The target was an excisionase-family DNA binding domain protein from Actinomycetes.

Target sequence: MTIAHPNTAQRPGDPRAAAPRQAERLMTPGQVAALFNVNPKTVTRWAGAGLLGSVRTPGGHRRFRASEVFALLNQNTTQ

Starting antibody Fv, with heavy (HC) and light (LC) chains each numbered sequentially: VH: QVQLVQSGAEVKKPGSSVKVSCKASGGTFSRSFFNWVRQAPGQGLEWMGGIFPLTGGKNYAQKFQGRVTITADKSTSTAYMELSSLRSEDTAVYYCARGLDEDYVPLFTMIVWGQGTTVTVSS VL: QSVLTQPPSASGTPGQRVTISCSGSSSNIGELSVNWYQQLPGTAPKLLIYDNNERPSGVPDRFSGSKSGTSASLAISGLQSEDEADYYCAAWDNDIVGWVFGGGIKLTVL

Backbone model:
């Protein structure tokens, strides 16, 4: 399993050459669903069941921390 | 350096299908989201859909649902877009565009673009 | 019909500052980041700004982005003749579950 690299955003030519902020980057349910090849409703169920942490926007929409999503994805795809 | 090289121009008849390829090099293929965007002559950019090759997860724009099929072949580092039941209004330049490694930028951002593939649909 | 709204054209003279606008909705710009693309004639689009105001390596600092509410702006200071191009805003949309673009704006440098 490849370990996530929160500091790699500093490589030359990277559109985001700032300090590592990958843990703070947020994803939509649809974006997460595409990564796992599942229905967006499945991602929403994961959040409701506490299987994947989420936060809500002022409009009530769920968002997911990219670091947590990628950690889960790496566990499920490195086998 | 990360590059995307697309297949050559195509001339097609109405009612047929076209399959455009997008070969990636210089980076990781499976852990980046690949997008397909088209541009009709003199018109703007239109997102068609995309795929995450590692899992095969994909999204299609509603306008193209039922006519577009987006696939990826990890063994050749190549993404594909096939559009069926072609019409004259499908005449456009078709671009593939990808993100970079998930550690650097939002995965879905269209950072690296292919050169485009011109598809002409005429009778 | 584009989901995001841009004026069809804008113009300026060398050395001027110009601002290019983009209007969306709560399902896209209101909740999500805006990207800007530059397209020179006969070429593929190029990422100019991402995450509302971040510049990729190699993009001059005279290009800047901002966002307020459901609207976004691209500002170009010190306008140069090579800035003559089409400019597109883009954002992810939660309802569409995909990318949406503005109709593009042709910038002419006089």
């Amino acid at each position: 399993m490849t370990i996530a690299h929160p500091n790699t955003a500093q490589r030359p030519g990277d559109p985001r050459a700032a300090a590592p902020r990958q843990a703070e980057r947020l994803m939509t349910p649809g974006q997460v669903a595409a990564l796992f090849n599942v229905n967006p409703k499945t991602v929403t169920r994961w959040a409701g069941a506490g299987l994947l942490g989420s936060v809500r926007t002022p409009g009530g929409h769920r968002r997911f921390r990219a670091s947590e999503v990628f950690a889960l994805l790496n566990q499920n795809t490195t086998q | 350096q990360v590059q995307l090289v697309q297949s050559g121009a195509e001339v097609k008849k109405p009612g047929s299908s076209v399959k455009v390829s997008c070969k990636a090099s210089g980076g990781t293929f499976s852990r980046s989201f690949f997008n397909w965007v088209r541009q009709a002559p003199g018109q703007g950019l239109e997102w068609m859909g995309g795929i995450f090759p590692l899992t095969g997860g994909k999204n299609y724009a509603q306008k193209f649902q039922g006519r577009v099929t987006i696939t990826a072949d990890k063994s050749t580092s190549t993404a594909y877009m096939e559009l069926s039941s072609l019409r004259s209004e499908d005449t456009a330049v078709y671009y593939c565009a990808r993100g970079l490694d998930e550690d650097y930028v939002p995965l879905f951002t269209m950072i690296v673009w292919g050169q485009g593939t011109t598809v002409t649909v005429s009778s | 019909q584009s989901v995001l709204t841009q004026p069809p054209s804008a113009s300026g003279t060398p050395g001027q500052r110009v601002t290019i606008s983009c209007s969306g909705s709560s399902s896209n710009i209101g909740e999500l980041s805006v990207n800007w693309y530059q397209q020179l004639p006969g070429t593929a689009p190029k990422l100019l700004i991402y995450d509302n105001n971040e510049r990729p390596s190699g993009v001059p600092d005279r290009f800047s982005g901002s966002k307020s509410g459901t609207s976004a702006s691209l500002a170009i200071s010190g306008l140069q003749s090579e800035d003559e191009a089409d400019y597109y805003c883009a954002a992810w949309d939660n309802d569409i579950v995909g990318w949406v673009f503005g109709g593009g704006i042709k910038l002419t440098v006089l």

All structures and effects here were predicted; none was measured.

## Mutant 1: HC F108M

HC Phe108, in CDR-H3, lay against target Met27, Gln31, Ala34 and Leu35. With methionine in its place, the binder was predicted to bind far less strongly than its parent, the starting design. No reliable pose emerged. A flexible chain probably could not cover this largely nonpolar patch as the flat ring had.

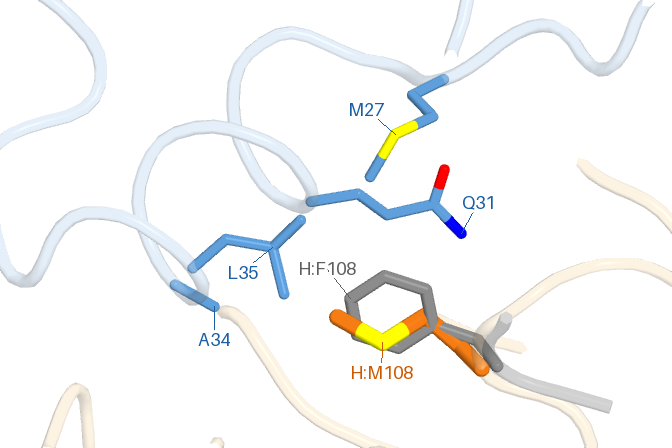
HC F108M beside target Met27, Gln31, Ala34 and Leu35, with the old side chain gray, the new one orange and target residues blue. Dashes in these pictures mark polar contacts in a single prediction; the description keeps to bonds found in a majority of the models.

## Mutant 2: LC D51R

LC Asp51, in CDR-L2, formed a salt bridge with target Arg25. Judged against the parent, the arginine mutant's predicted hold was far looser, and its placement was uncertain. Reversing the charge likely turned an attraction to Arg25 into repulsion.

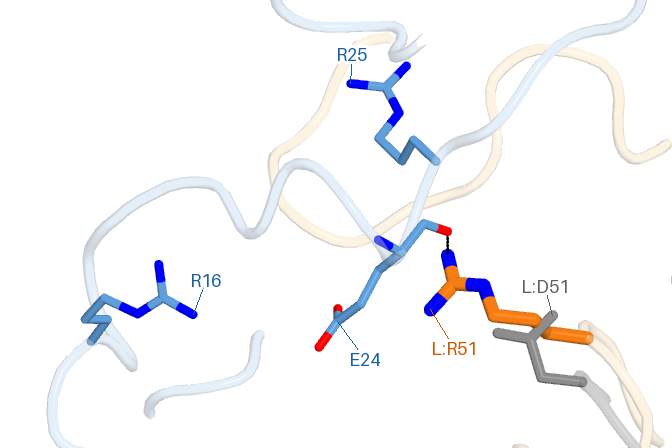
LC D51R with target Arg16, Glu24 and Arg25.

## Mutant 3: LC E31K + LC S57K

LC Glu31, in CDR-L1, touched and hydrogen-bonded to target Thr57 and formed a salt bridge with target Arg63. LC Ser57, in CDR-L2, only grazed target Pro15. In predicted binding, the two lysines made the mutant far inferior to the parent. The complex could not be modelled reliably. A positive charge facing Arg63 was the likelier cause, although the replacements were not separated.

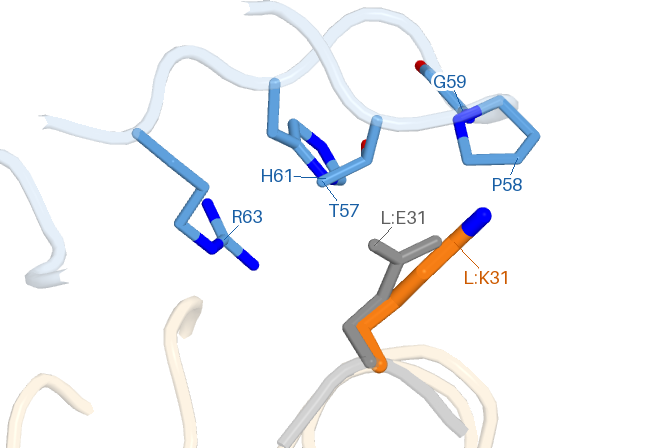
LC E31K with target Thr57, His61 and Arg63.

## Mutant 4: HC Y104F + HC F108L

In CDR-H3, HC Tyr104 rested against target Thr8, Arg11 and Asp14 and hydrogen-bonded to Arg11, while HC Phe108 covered the patch around target Met27 and Leu35. Edited this way, the binder was expected to bind much less strongly than the parent. It found no dependable pose. Losing the hydroxyl at one position, the ring at the other, or both could have been responsible.

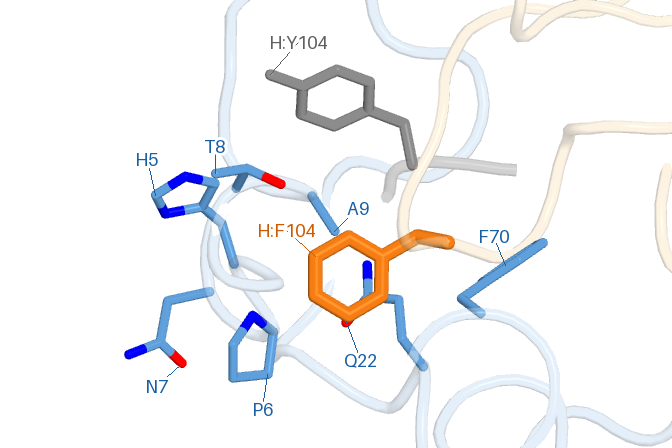
HC Y104F with target His5 through Ala9, Gln22 and Phe70.

## Mutant 5: LC E31R + LC S57V

Arginine replaced LC Glu31, the partner of target Thr57 and Arg63, and valine replaced LC Ser57, at the fringe near target Pro15. Compared with the parent, this mutant had a far looser computed hold. Its contacts could not be assigned. As with lysine, repulsion from Arg63 was plausible, though the valine may have contributed.

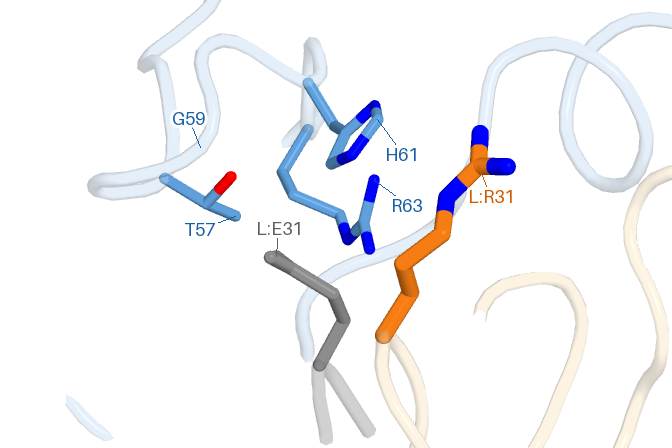
LC E31R with target Thr57, Gly59, His61 and Arg63.

## Mutant 6: LC E31Y + LC V97D

Tyrosine took the place of LC Glu31 opposite target Thr57 and Arg63, and aspartate replaced LC Val97, a CDR-L3 residue touching target Gly30. In modelled binding, the pair made the mutant superior to the parent, and both replacements were carried forward.

The pose shifted. LC Tyr31 lay against target Thr28, His61 and Arg63 and hydrogen-bonded to the Arg62 backbone, while LC Asp97 only brushed target Gly30 and Pro40. LC Leu32 reached target Leu26, and LC Trp92 gained packing and a hydrogen bond with target Thr28, though HC Glu102 left target Phe70. Broader LC contact may have outweighed the lost salt bridge, but neither replacement could be credited alone.

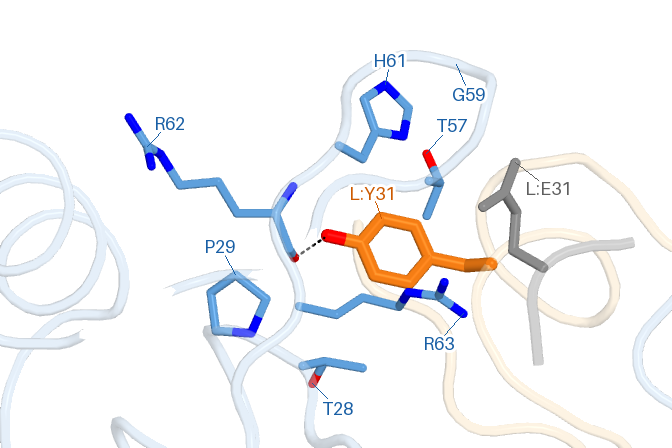
LC E31Y with target Thr28, Thr57, His61, Arg62 and Arg63.

## Mutant 7: LC W92E + LC N94D

In CDR-L3, LC Trp92 contacted target Thr28 and Gln31 and hydrogen-bonded to Thr28, while LC Asn94 skimmed target Thr28, Pro29 and Gly30. With both made acidic, the binder was predicted to bind far less strongly than its new parent. No trustworthy pose resulted. Trading a broad indole for a carboxylate, which is costly to bury, seemed the likelier problem.

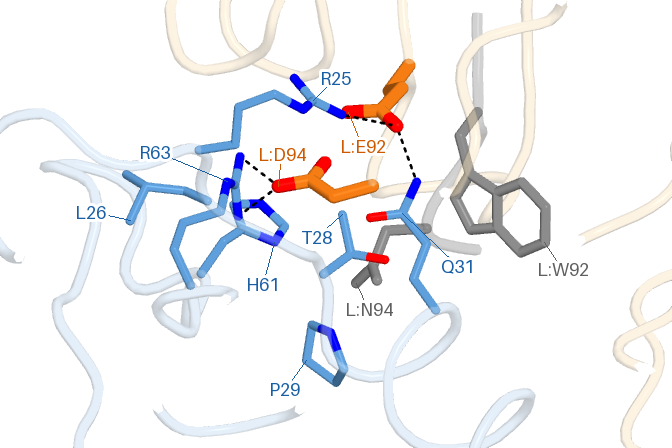
LC W92E + LC N94D with target Thr28, Pro29, Gln31, His61 and Arg63.

## Mutant 8: LC Y31K

LC Tyr31 sat against target Thr28, His61 and Arg63 and bonded to the Arg62 backbone. Judged against the parent, the lysine mutant's modelled hold was much looser, and its position was unresolved. This single replacement showed that LC position 31 mattered in itself, probably because lysine both gave up the ring's contacts and brought positive charge near Arg63.

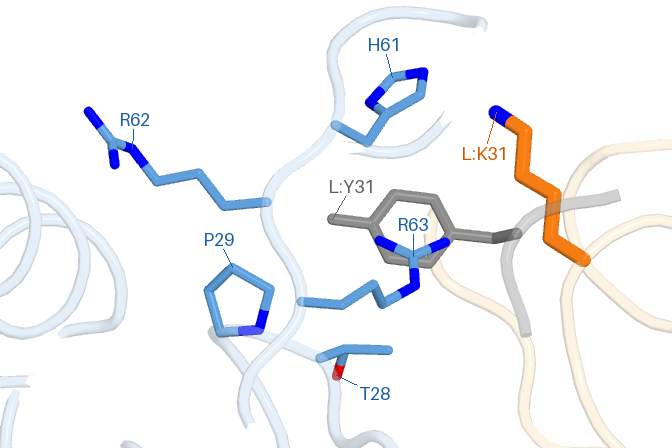
LC Y31K with target Thr28, His61, Arg62 and Arg63.

## Mutant 9: HC G56S + LC W92Y

HC Gly56, in CDR-H2, made glancing contact with target Asn37, and LC Trp92 engaged target Thr28 and Gln31. For predicted binding, these replacements left the mutant inferior to the parent.

In a shifted pose, HC Ser56 still only grazed Asn37. LC Tyr92 kept the packing but lacked the hydrogen bond to Thr28. LC Tyr31 gained target Thr57, and HC Phe108 lost target Ala34. Tyrosine may have been only a partial substitute for the indole, although the serine's effect was not isolated.

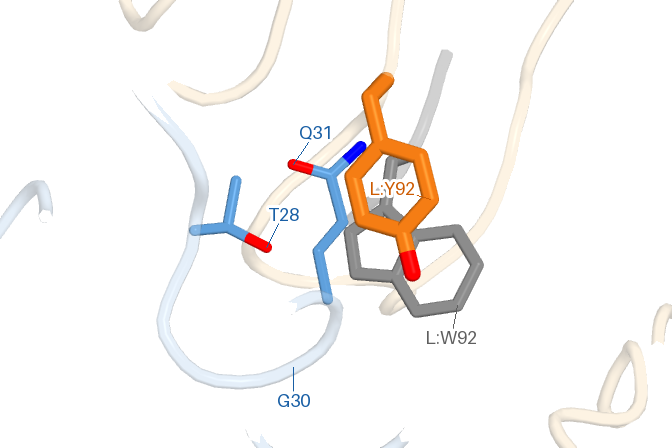
LC W92Y with target Thr28, Gly30 and Gln31.

## Mutant 10: HC Y104G + LC Y31G

In this parent, HC Tyr104 hydrogen-bonded through its backbone to target Arg25, and LC Tyr31 engaged target Thr28 and His61 through Arg63. With both cut to glycine, the binder was expected to bind far less strongly.

The pose moved, leaving HC Gly104 without a lasting contact and LC Gly31 scarcely reaching Arg63. LC Leu32 lost target Leu26, and LC Trp92 lost target Thr28. Missing side chains and more flexible loops could both have contributed.

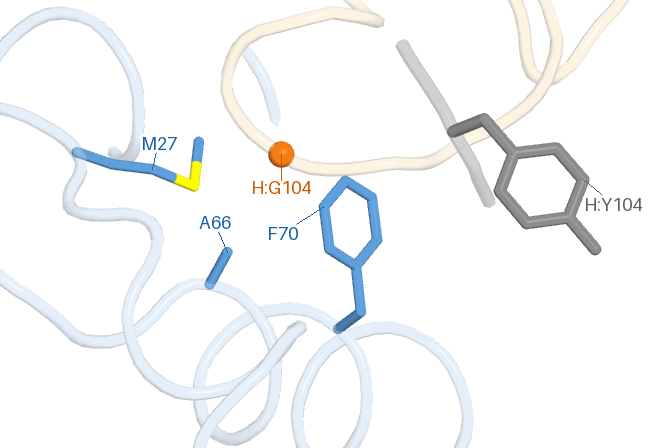
HC Y104G with target Met27, Ala66 and Phe70.

## Mutant 11: HC L107F

HC Leu107, in CDR-H3, nestled against target Leu35 and Phe70, and its backbone hydrogen-bonded to target Gln22. Relative to the parent, the phenylalanine mutant's predicted hold was firmer, and it became the new parent.

HC Phe107 kept Leu35 and Phe70 in a shifted pose, without the Gln22 bond, while HC Phe108 lost target Ala34. The contacts alone did not explain the gain. The larger ring may have filled this hydrophobic site more fully.

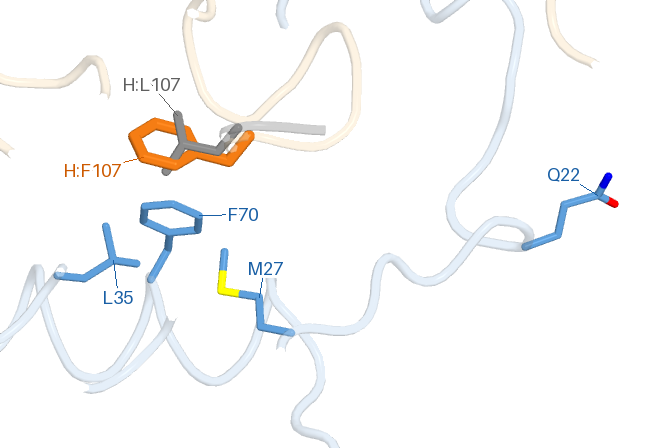
HC L107F with target Gln22, Met27, Leu35 and Phe70.

## Mutant 12: LC L32V

LC Leu32, in CDR-L1, touched target Leu26 and Thr28. In computed binding, valine left the mutant about on par with the parent, and leucine was retained.

The shorter side chain only brushed target Thr28 and Arg63. HC Phe108 lost target Met27, while HC Asp103 gained packing and a salt bridge with target Arg21. These changes may have roughly cancelled.

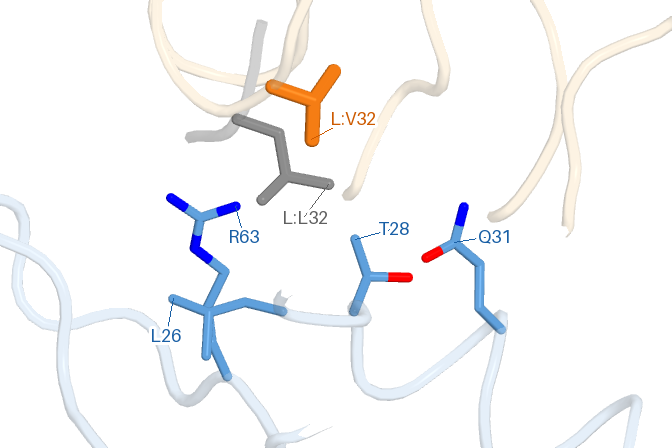
LC L32V with target Leu26, Thr28, Gln31 and Arg63.

## Mutant 13: HC E102L + HC Y104E

In the parent's CDR-H3, HC Glu102 again lay against target Phe70, and HC Tyr104 had no persistent partner. Given these replacements, the binder was predicted to bind much less strongly.

The pose changed: HC Leu102 met target Phe70 and Leu73, HC Glu104 grazed Phe70, and HC Asp103 hydrogen-bonded to target Asn74. These added contacts did not account for the loss. Moving a negative charge along the loop or removing the tyrosine may have disfavored its earlier shape.

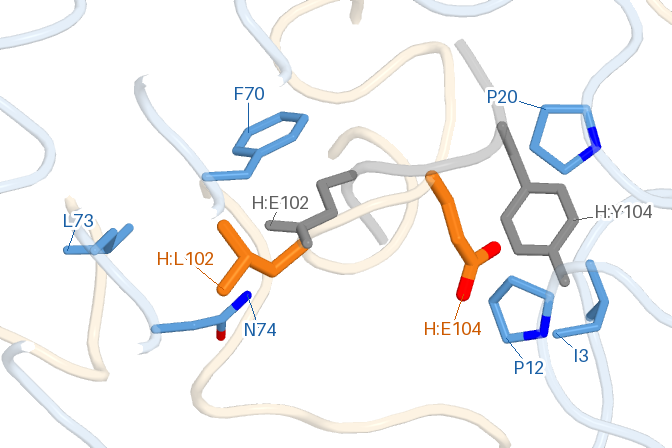
HC E102L + HC Y104E with target Pro20, Phe70, Leu73 and Asn74.

## Mutant 14: HC F107L + LC W92M

HC Phe107, against target Leu35 and Phe70, returned to leucine, and methionine replaced LC Trp92, the partner of target Thr28 and Gln31. Judged against the parent, the mutant's computed hold was far looser.

In an altered pose, HC Leu107 kept only Phe70 and LC Met92 only Gln31. LC Tyr31 lost target Thr28, His61 and the Arg62 backbone bond, although HC Tyr104 gained target Arg25, Met27 and Ala66. The reversion presumably undid the earlier gain, and removing the indole may have unsettled the LC side as well.

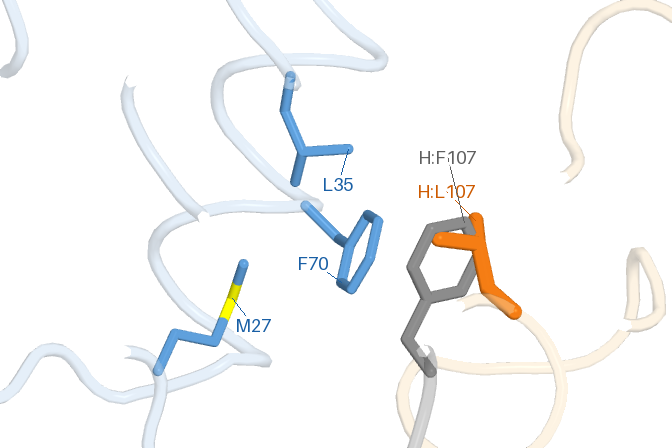
HC F107L with target Met27, Leu35 and Phe70.

## Mutant 15: LC N53Q + LC N94D

LC Asn53, in CDR-L2, had no stable target contact, and LC Asn94 lightly touched target Thr28 and Pro29. In predicted binding, the replacements made the mutant superior to the parent, and both were kept.

LC Gln53 remained unengaged, whereas LC Asp94 met target His61 and formed a salt bridge with target Arg63. LC Tyr31 exchanged target Thr28, His61 and Arg62 for Pro58 and Gly59. Restoring an acidic partner for Arg63 was the likeliest benefit, though it was not isolated. This also pointed to LC W92E as the main liability in mutant 7.

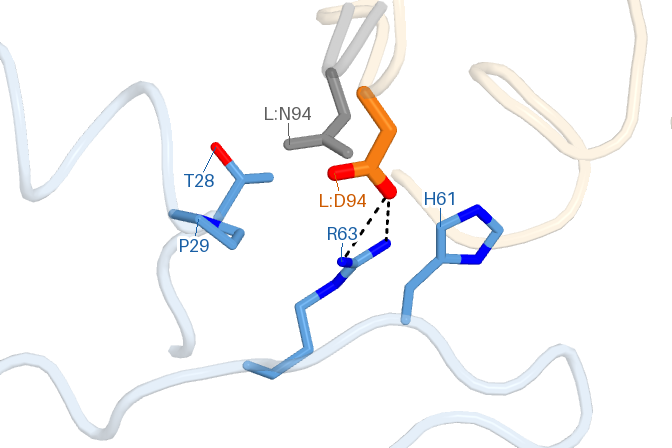
LC N94D with target Thr28, Pro29, His61 and Arg63.

## Mutant 16: HC G57N + HC Y104F

HC Gly57, in CDR-H2, skirted target Ala34 and Asn37. HC Tyr104 now rested on target Pro6, with its backbone bonded to target Arg25. So edited, the binder was expected to bind far less strongly than the parent. No credible pose was available to explain why. Asparagine may have strained a turn suited to glycine, or the tyrosine hydroxyl, also removed in mutant 4, may have mattered.

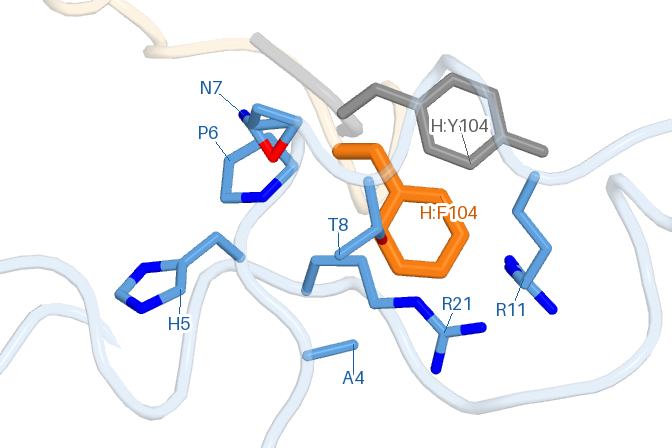
HC Y104F with target Ala4 through Thr8, Arg11 and Arg21.

## What the predictions favored

Mutant 15 was the best design, with a confidently modelled interface and predicted binding far better than the starting design's. It carried HC L107F + LC E31Y + LC N53Q + LC N94D + LC V97D.

Final sequence: VH: QVQLVQSGAEVKKPGSSVKVSCKASGGTFSRSFFNWVRQAPGQGLEWMGGIFPLTGGKNYAQKFQGRVTITADKSTSTAYMELSSLRSEDTAVYYCARGLDEDYVPFFTMIVWGQGTTVTVSS VL: QSVLTQPPSASGTPGQRVTISCSGSSSNIGYLSVNWYQQLPGTAPKLLIYDNQERPSGVPDRFSGSKSGTSASLAISGLQSEDEADYYCAAWDDDIDGWVFGGGIKLTVL

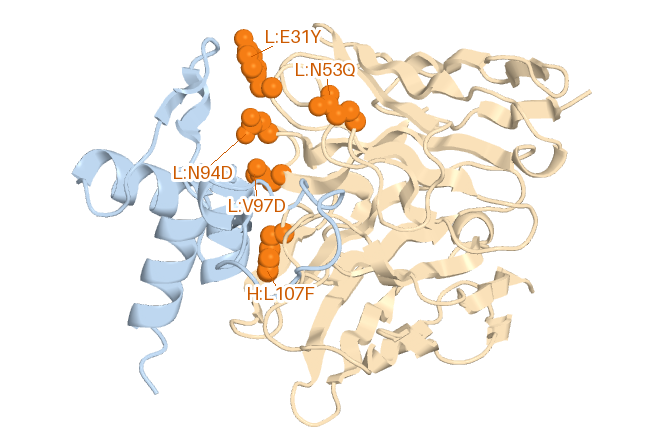
The whole final complex, with the target pale blue, the binder pale orange and side chains that differ from the start as orange spheres.

The predictions favored phenylalanines at HC 107 and 108 over the target's hydrophobic patch of Met27, Leu35 and Phe70. Alongside them, and never varied, HC Phe52 covered target Leu35 and Leu73, HC Thr55 hydrogen-bonded to target Leu35 and Asn37, and HC Arg31 bonded to target Asn74.

On the LC, they favored tryptophan at 92 to cover and hydrogen-bond to target Thr28, tyrosine at 31 against the target's Thr57 to Gly59 stretch, and aspartates at 51 and 94 to pair with target Arg25 and Arg63, respectively. LC 32 accepted leucine or valine. Tyrosine was the safest choice at HC 104: every mutant that changed it fared far worse, though each carried a second replacement.

Overall, the predictions favored large aromatic side chains at the center of the interface and acidic partners for the flanking target arginines. They disfavored positive charge at LC 31 or 51, and smaller or nonaromatic side chains at HC 107, HC 108 and LC 92.